# Designing a minibinder against an Amycolatopsis monooxygenase

An aspartate projects from a short helix on the antibiotic biosynthesis monooxygenase of Amycolatopsis, beside a loop bearing a leucine and a proline. A 94-residue minibinder is modelled against this site, facing it mainly with helices 1 and 4. All structures and effects described here are computed, and none has been confirmed by experiment.

Target sequence: MTALVMCFELKRPVDESLRIALERWLEVARTVPGFVRFSFDASDTEAIATLVVDDPAVVDAINVAVGTTTWVDDNVGPYLARLPHVVQGEPIVESAAIG

Starting binder: SPSLLLKVSNKTFYEILEAAFDYLKENDPELSAGMATGSPEIIEKFKAAFRAYIEDFVESLDLTEEQKEQLYEEMQEFAVKWYYYLYVPEELLQ

Every swap is made in the binder, on the best design so far.

## L86F

Binder Leu86, in helix 4, rests against the target's Ala81, Arg82 and Leu83. Per the model, L86F probably impairs recognition severely. No reliable bound arrangement emerges, perhaps because a rigid ring cannot follow the loop as leucine does. Leucine stays.

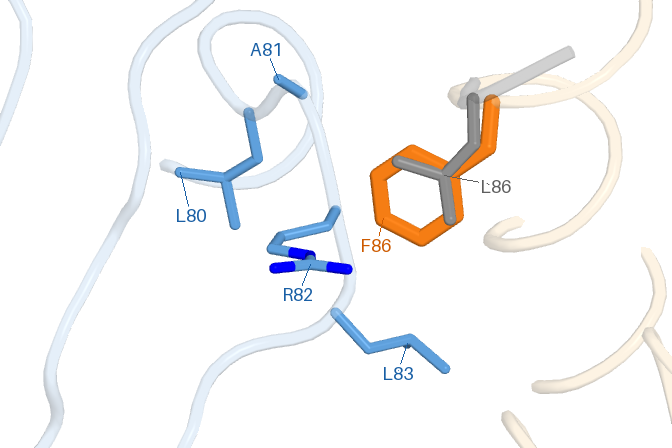
L86F, with the old side chain gray, the new one orange, and target residues Leu80, Ala81, Arg82 and Leu83 blue. In every panel, a dashed line is a polar contact in that particular model; the description keeps to bonds found in a majority of the models.

## E55K

Binder Glu55, in helix 3, has no lasting contact with the target. The E55K mutant is predicted to keep about the same affinity. Lysine makes no steady contact either, which may be why reversing the charge matters little. The swap is set aside.

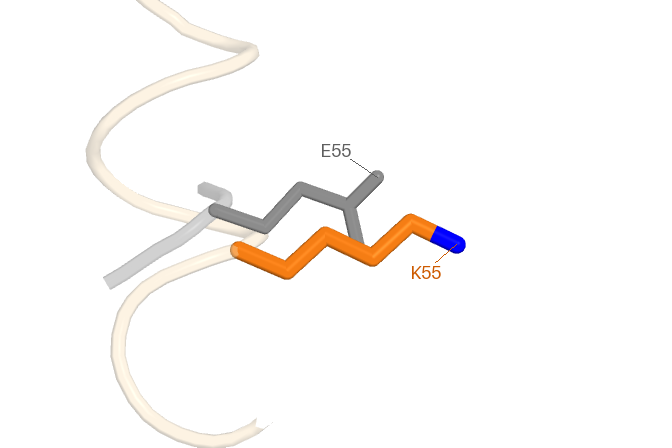
E55K, with no target residue near enough to draw.

## F21L/L86N

Binder Phe21, in helix 1, and Leu86 both touch target Leu83. F21L/L86N is expected to weaken binding greatly and is dropped. The model cannot place this mutant with confidence. A polar asparagine may suit the nonpolar contact poorly, but either swap could be responsible.

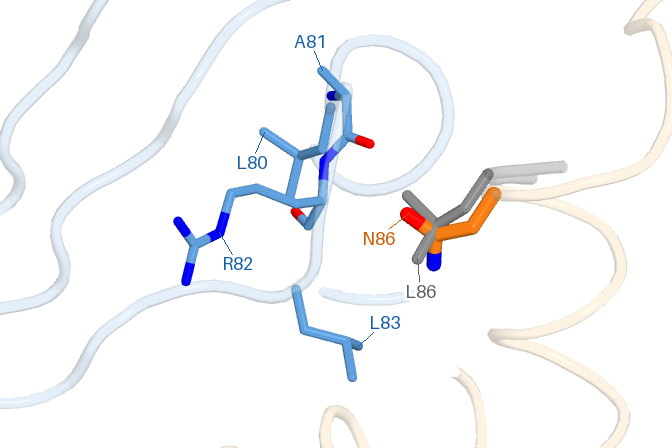
L86N beside target Leu80, Ala81, Arg82 and Leu83.

## L6S/W82M

Binder Leu6, in a loop, touches target Thr69. Trp82, in helix 4, hydrogen-bonds to target Asp73 and also covers Gly77, Leu80, Leu83 and Pro84. The L6S/W82M mutant binds less tightly in the prediction and is discarded.

Ser6 only grazes the target, Met82 reaches just Asp73 and Leu83, and binder Tyr85 loses its hydrogen bond to the Asp73 backbone. Losing the broad indole ring is a plausible cause, though the serine may contribute.

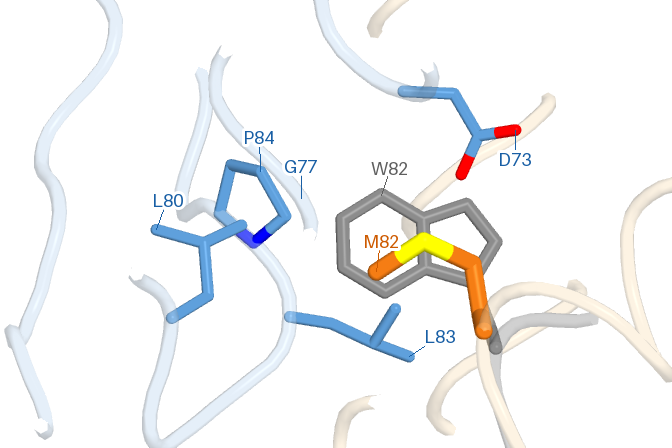
W82M beside target Asp73, Gly77, Leu80, Leu83 and Pro84.

## D62N

Binder Asp62 lies in a loop, without steady target contact. If D62N is made, the binder is predicted to bind about equally well. The neutral asparagine likewise stays off the interface, and the swap is not kept.

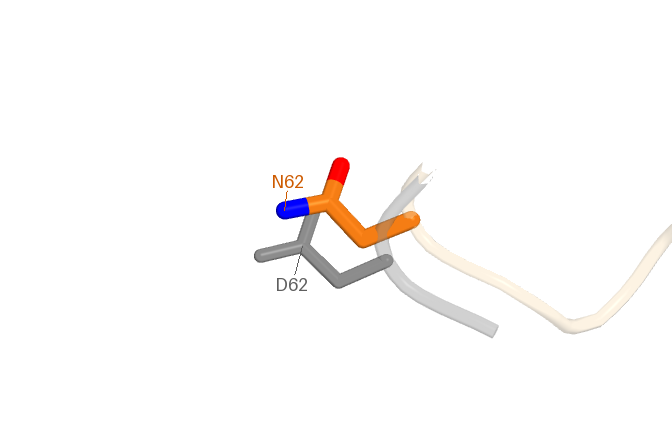
D62N, with no target residue within drawing range.

## F78M

Binder Phe78, in helix 4, lies against target Thr70 and Asp73. Computed binding after F78M improves greatly, making this the best design so far.

Methionine touches the same residues, while binder Tyr14, already hydrogen-bonded to Asp73, now also packs against it. A slim, flexible chain probably fits this polar spot better than a ring and may let its neighbors settle closer.

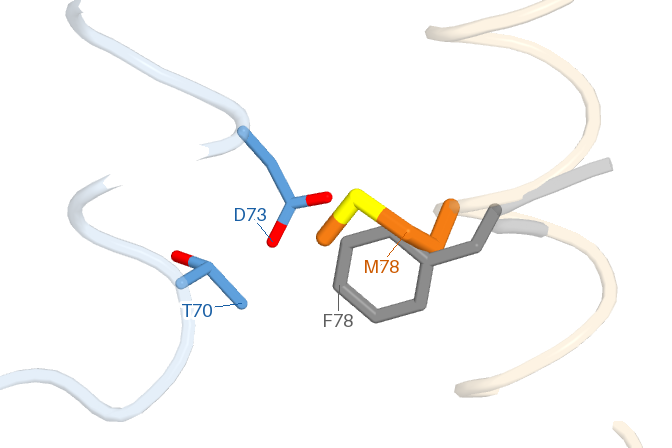
F78M beside target Thr70 and Asp73.

## A48K

Binder Ala48, in helix 3, makes no regular target contact. Per the model, A48K probably leaves recognition intact. Even the longer, charged lysine finds no steady partner on the target, and alanine is retained.

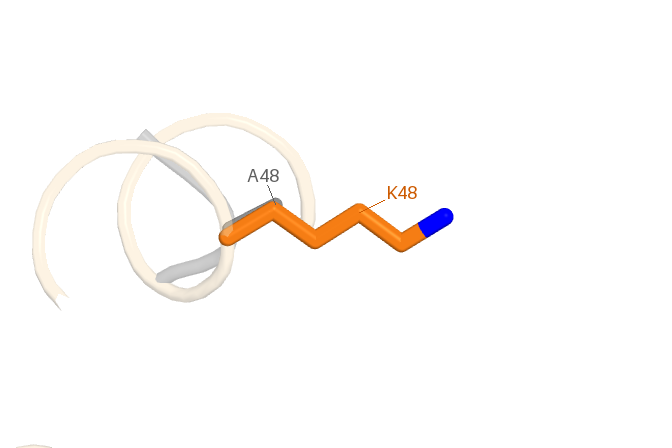
A48K, with no target residue close enough to show.

## L17I/F21V

In binder helix 1, Leu17 presses against target Leu83, which Phe21 now only brushes. The L17I/F21V mutant is predicted to lose affinity and is not adopted.

Ile17 still meets Leu83, but Val21 falls short, and binder Lys11 loses its hydrogen bond to the backbone of target Val86. Both new residues are β-branched, a shape helices disfavor, so together they may shift helix 1.

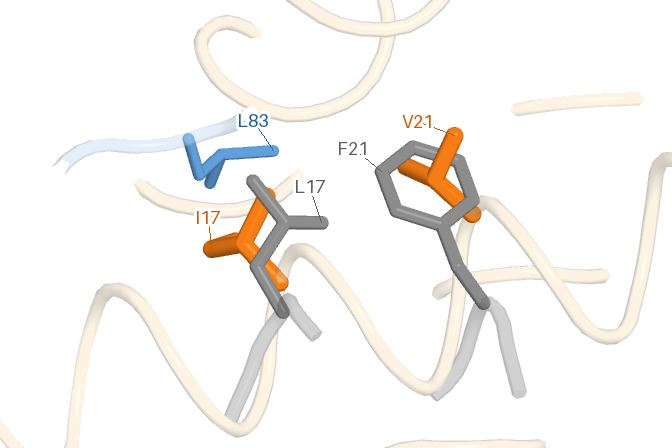
L17I/F21V beside target Leu83.

## A20F/E55K

Neither binder Ala20, in helix 1, nor Glu55 steadily touches the target. A20F/E55K is expected to improve binding, and both swaps are carried forward.

The new residues also lie off the interface, so contacts do not explain the gain. E55K alone changed little earlier, which hints at Phe20, perhaps through packing within the binder, but A20F is not tested alone.

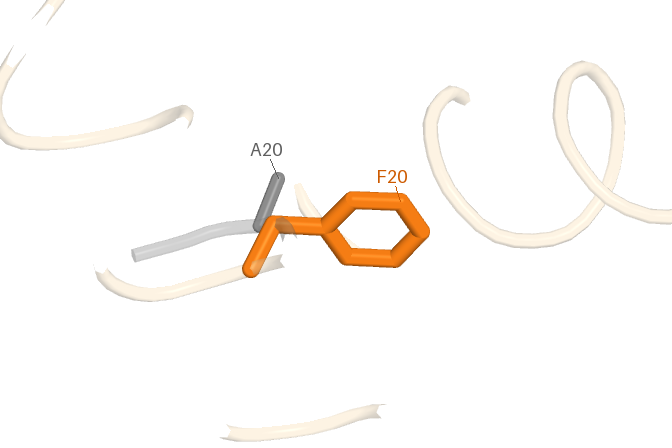
A20F, with no target residue near enough to draw.

## L17T/W82L

Binder Leu17 touches target Leu83, while Trp82 spans the surface from Asp73 to Pro84. In the model, the L17T/W82L mutant binds far less tightly than the best design so far, which stands.

Thr17 still reaches Leu83. Leu82, like methionine before it, meets only Asp73 and Leu83, and the bond from binder Tyr85 to the Asp73 backbone disappears again. Smaller side chains probably leave the site underfilled, though the two swaps cannot be separated.

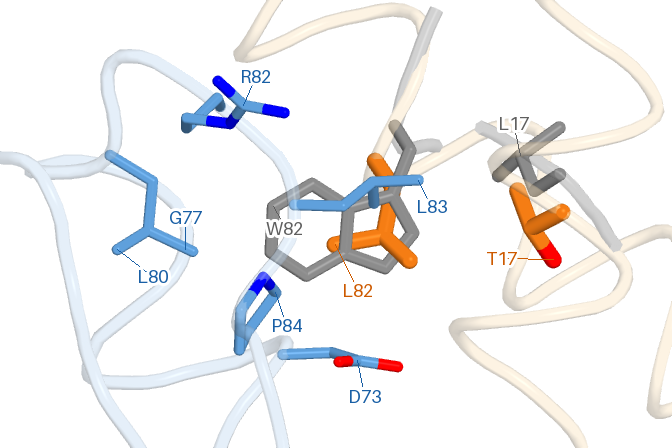
L17T/W82L beside target Asp73, Gly77, Leu80, Arg82, Leu83 and Pro84.

## Y83M

Binder Tyr83 follows Trp82 in helix 4 but has no stable target contact. With Y83M, the binder should bind about equally well, according to the prediction. Methionine forms no such contact either, suggesting that the ring adds little to the interface. Tyrosine stays.

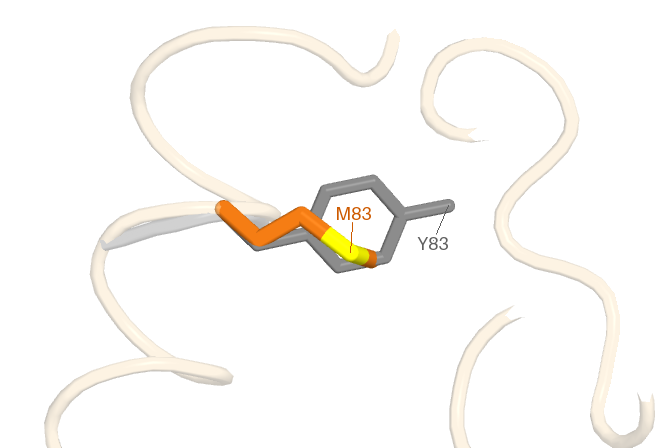
Y83M, with no target residue within drawing range.

## E18Y/M78F

Binder Glu18, in helix 1, only skims target Leu83 at this stage, and Met78 touches Thr70 and Asp73. Modelled binding after E18Y/M78F deteriorates sharply, and the pair is rejected.

Tyr18 hydrogen-bonds to target Arg82 and lies against it and Leu83, so added contacts do not guarantee a better design. Restoring Phe78 undoes a large earlier gain and probably accounts for much of the loss. The tyrosine's own effect is unknown.

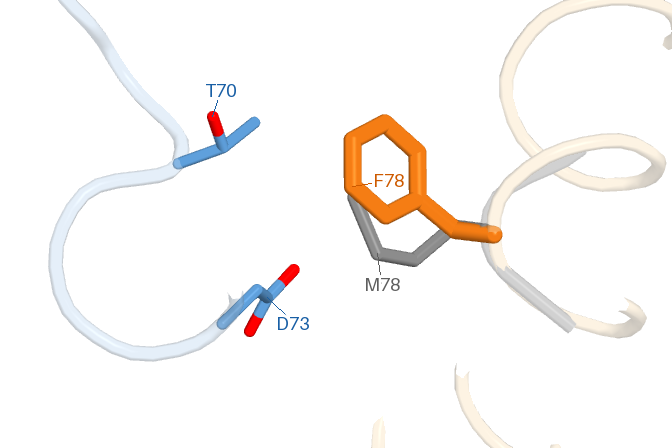
M78F beside target Thr70 and Asp73.

## Y84L

Binder Tyr84, in helix 4, does not consistently engage the target. Per the model, Y84L probably leaves recognition much as it was. Leucine also stays clear, apparently outside the helix's binding face, and is not adopted.

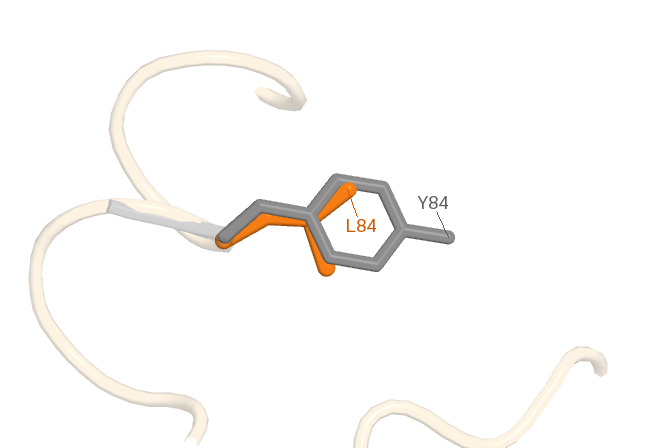
Y84L, with no target residue close enough to show.

## L6I

Binder Leu6 sits against target Thr69. The L6I mutant is predicted to keep the affinity of the best design so far. Isoleucine preserves the contact, suggesting that either nonpolar shape serves in this loop. Leucine remains.

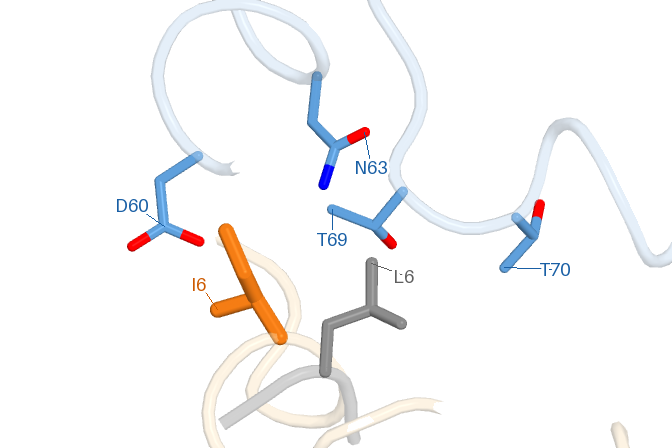
L6I near target Asp60, Asn63, Thr69 and Thr70.

## K81Y

Binder Lys81, in helix 4, forms a salt bridge with target Asp74. K81Y is expected to weaken binding greatly. Tyrosine has no positive charge and makes no steady contact in exchange, so the lost bridge is the likely cause. Lysine is retained.

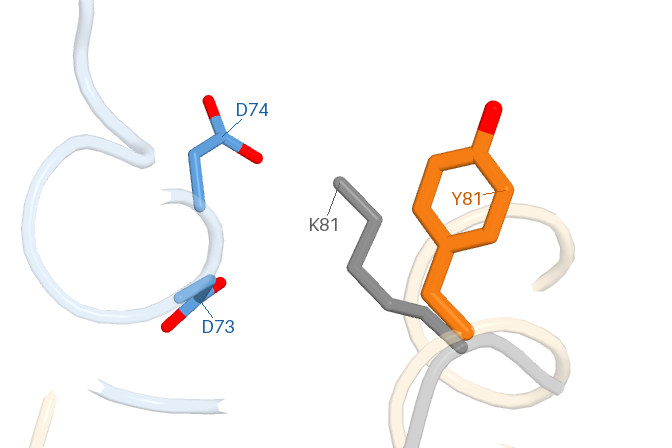
K81Y near target Asp73 and Asp74.

## M78R

Binder Met78 rests against target Thr70 and Asp73. The M78R mutant binds more tightly in the model and becomes the best design so far.

Arginine keeps those contacts and adds a salt bridge to Asp73, against which binder Tyr85 now also packs. It appears to combine methionine's flexibility with a charge that complements this acidic helix.

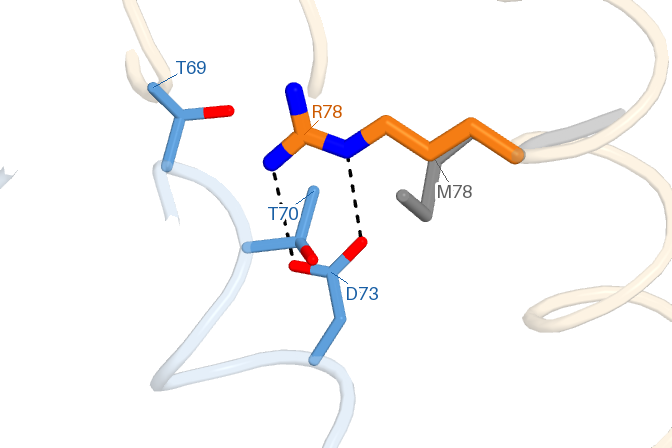
M78R near target Thr69, Thr70 and Asp73.

## L6S/W82R

Binder Leu6 touches target Thr69, and Trp82 still bonds to Asp73 while covering the adjoining loop. If L6S/W82R is made, the binder is predicted to bind far worse, so neither swap is kept.

Ser6 makes only glancing contact. Arg82 forms a salt bridge to Asp73 but misses Leu80 and Pro84, and binder Tyr85 loses its hold on Asp73. Charge seems unable to replace the indole's breadth, although the serine may share responsibility.

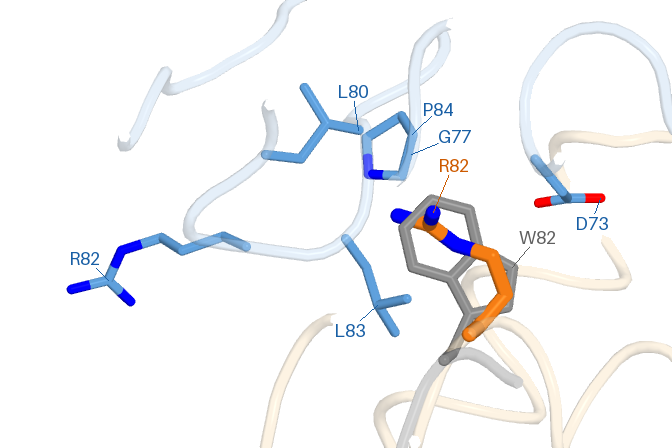
W82R beside target Asp73, Gly77, Leu80, Arg82, Leu83 and Pro84.

## The resulting design

The best design overall is A20F/E55K/F78R relative to the start. It is predicted to bind far better than the starting binder, with a confidently modelled interface.

Final binder: SPSLLLKVSNKTFYEILEAFFDYLKENDPELSAGMATGSPEIIEKFKAAFRAYIKDFVESLDLTEEQKEQLYEEMQERAVKWYYYLYVPEELLQ

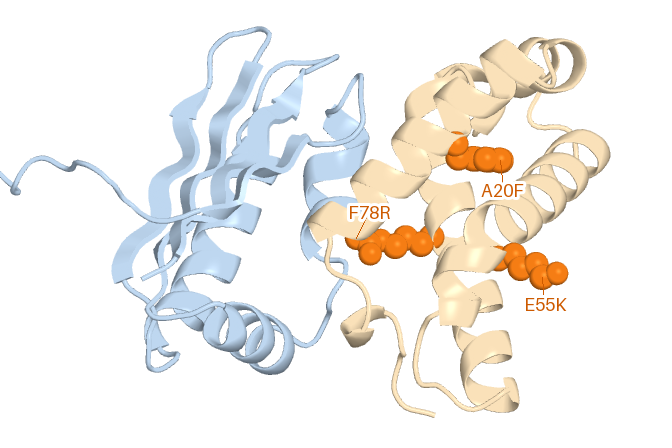
The whole complex, with the target pale blue, the binder pale orange, and side chains that differ from the start as orange spheres.

## What this target wants

The predictions favor positive charge opposite the target's acidic helix, with binder Arg78 pairing with Asp73 and Lys81 with Asp74. At position 78, a long, flexible chain does better than phenylalanine. They also favor tryptophan at 82, which links Asp73 to the nonpolar loop, although each of its replacements came with a second swap.

Around target Leu83, the preferred binder residues are Leu17, Phe21 and Leu86. Binder Tyr14 and Tyr85 hydrogen-bond to Asp73, Lys11 bonds to the Val86 backbone, and Glu90 pairs with target Arg12, but these positions were never varied. Binder position 6 accepts leucine or isoleucine, and single swaps at 48, 55, 62, 83 and 84 matter little.

The models argue against phenylalanine at binder positions 78 and 86, trading away the charge at 81 and, more tentatively, shrinking the side chains at 17, 21 and 82.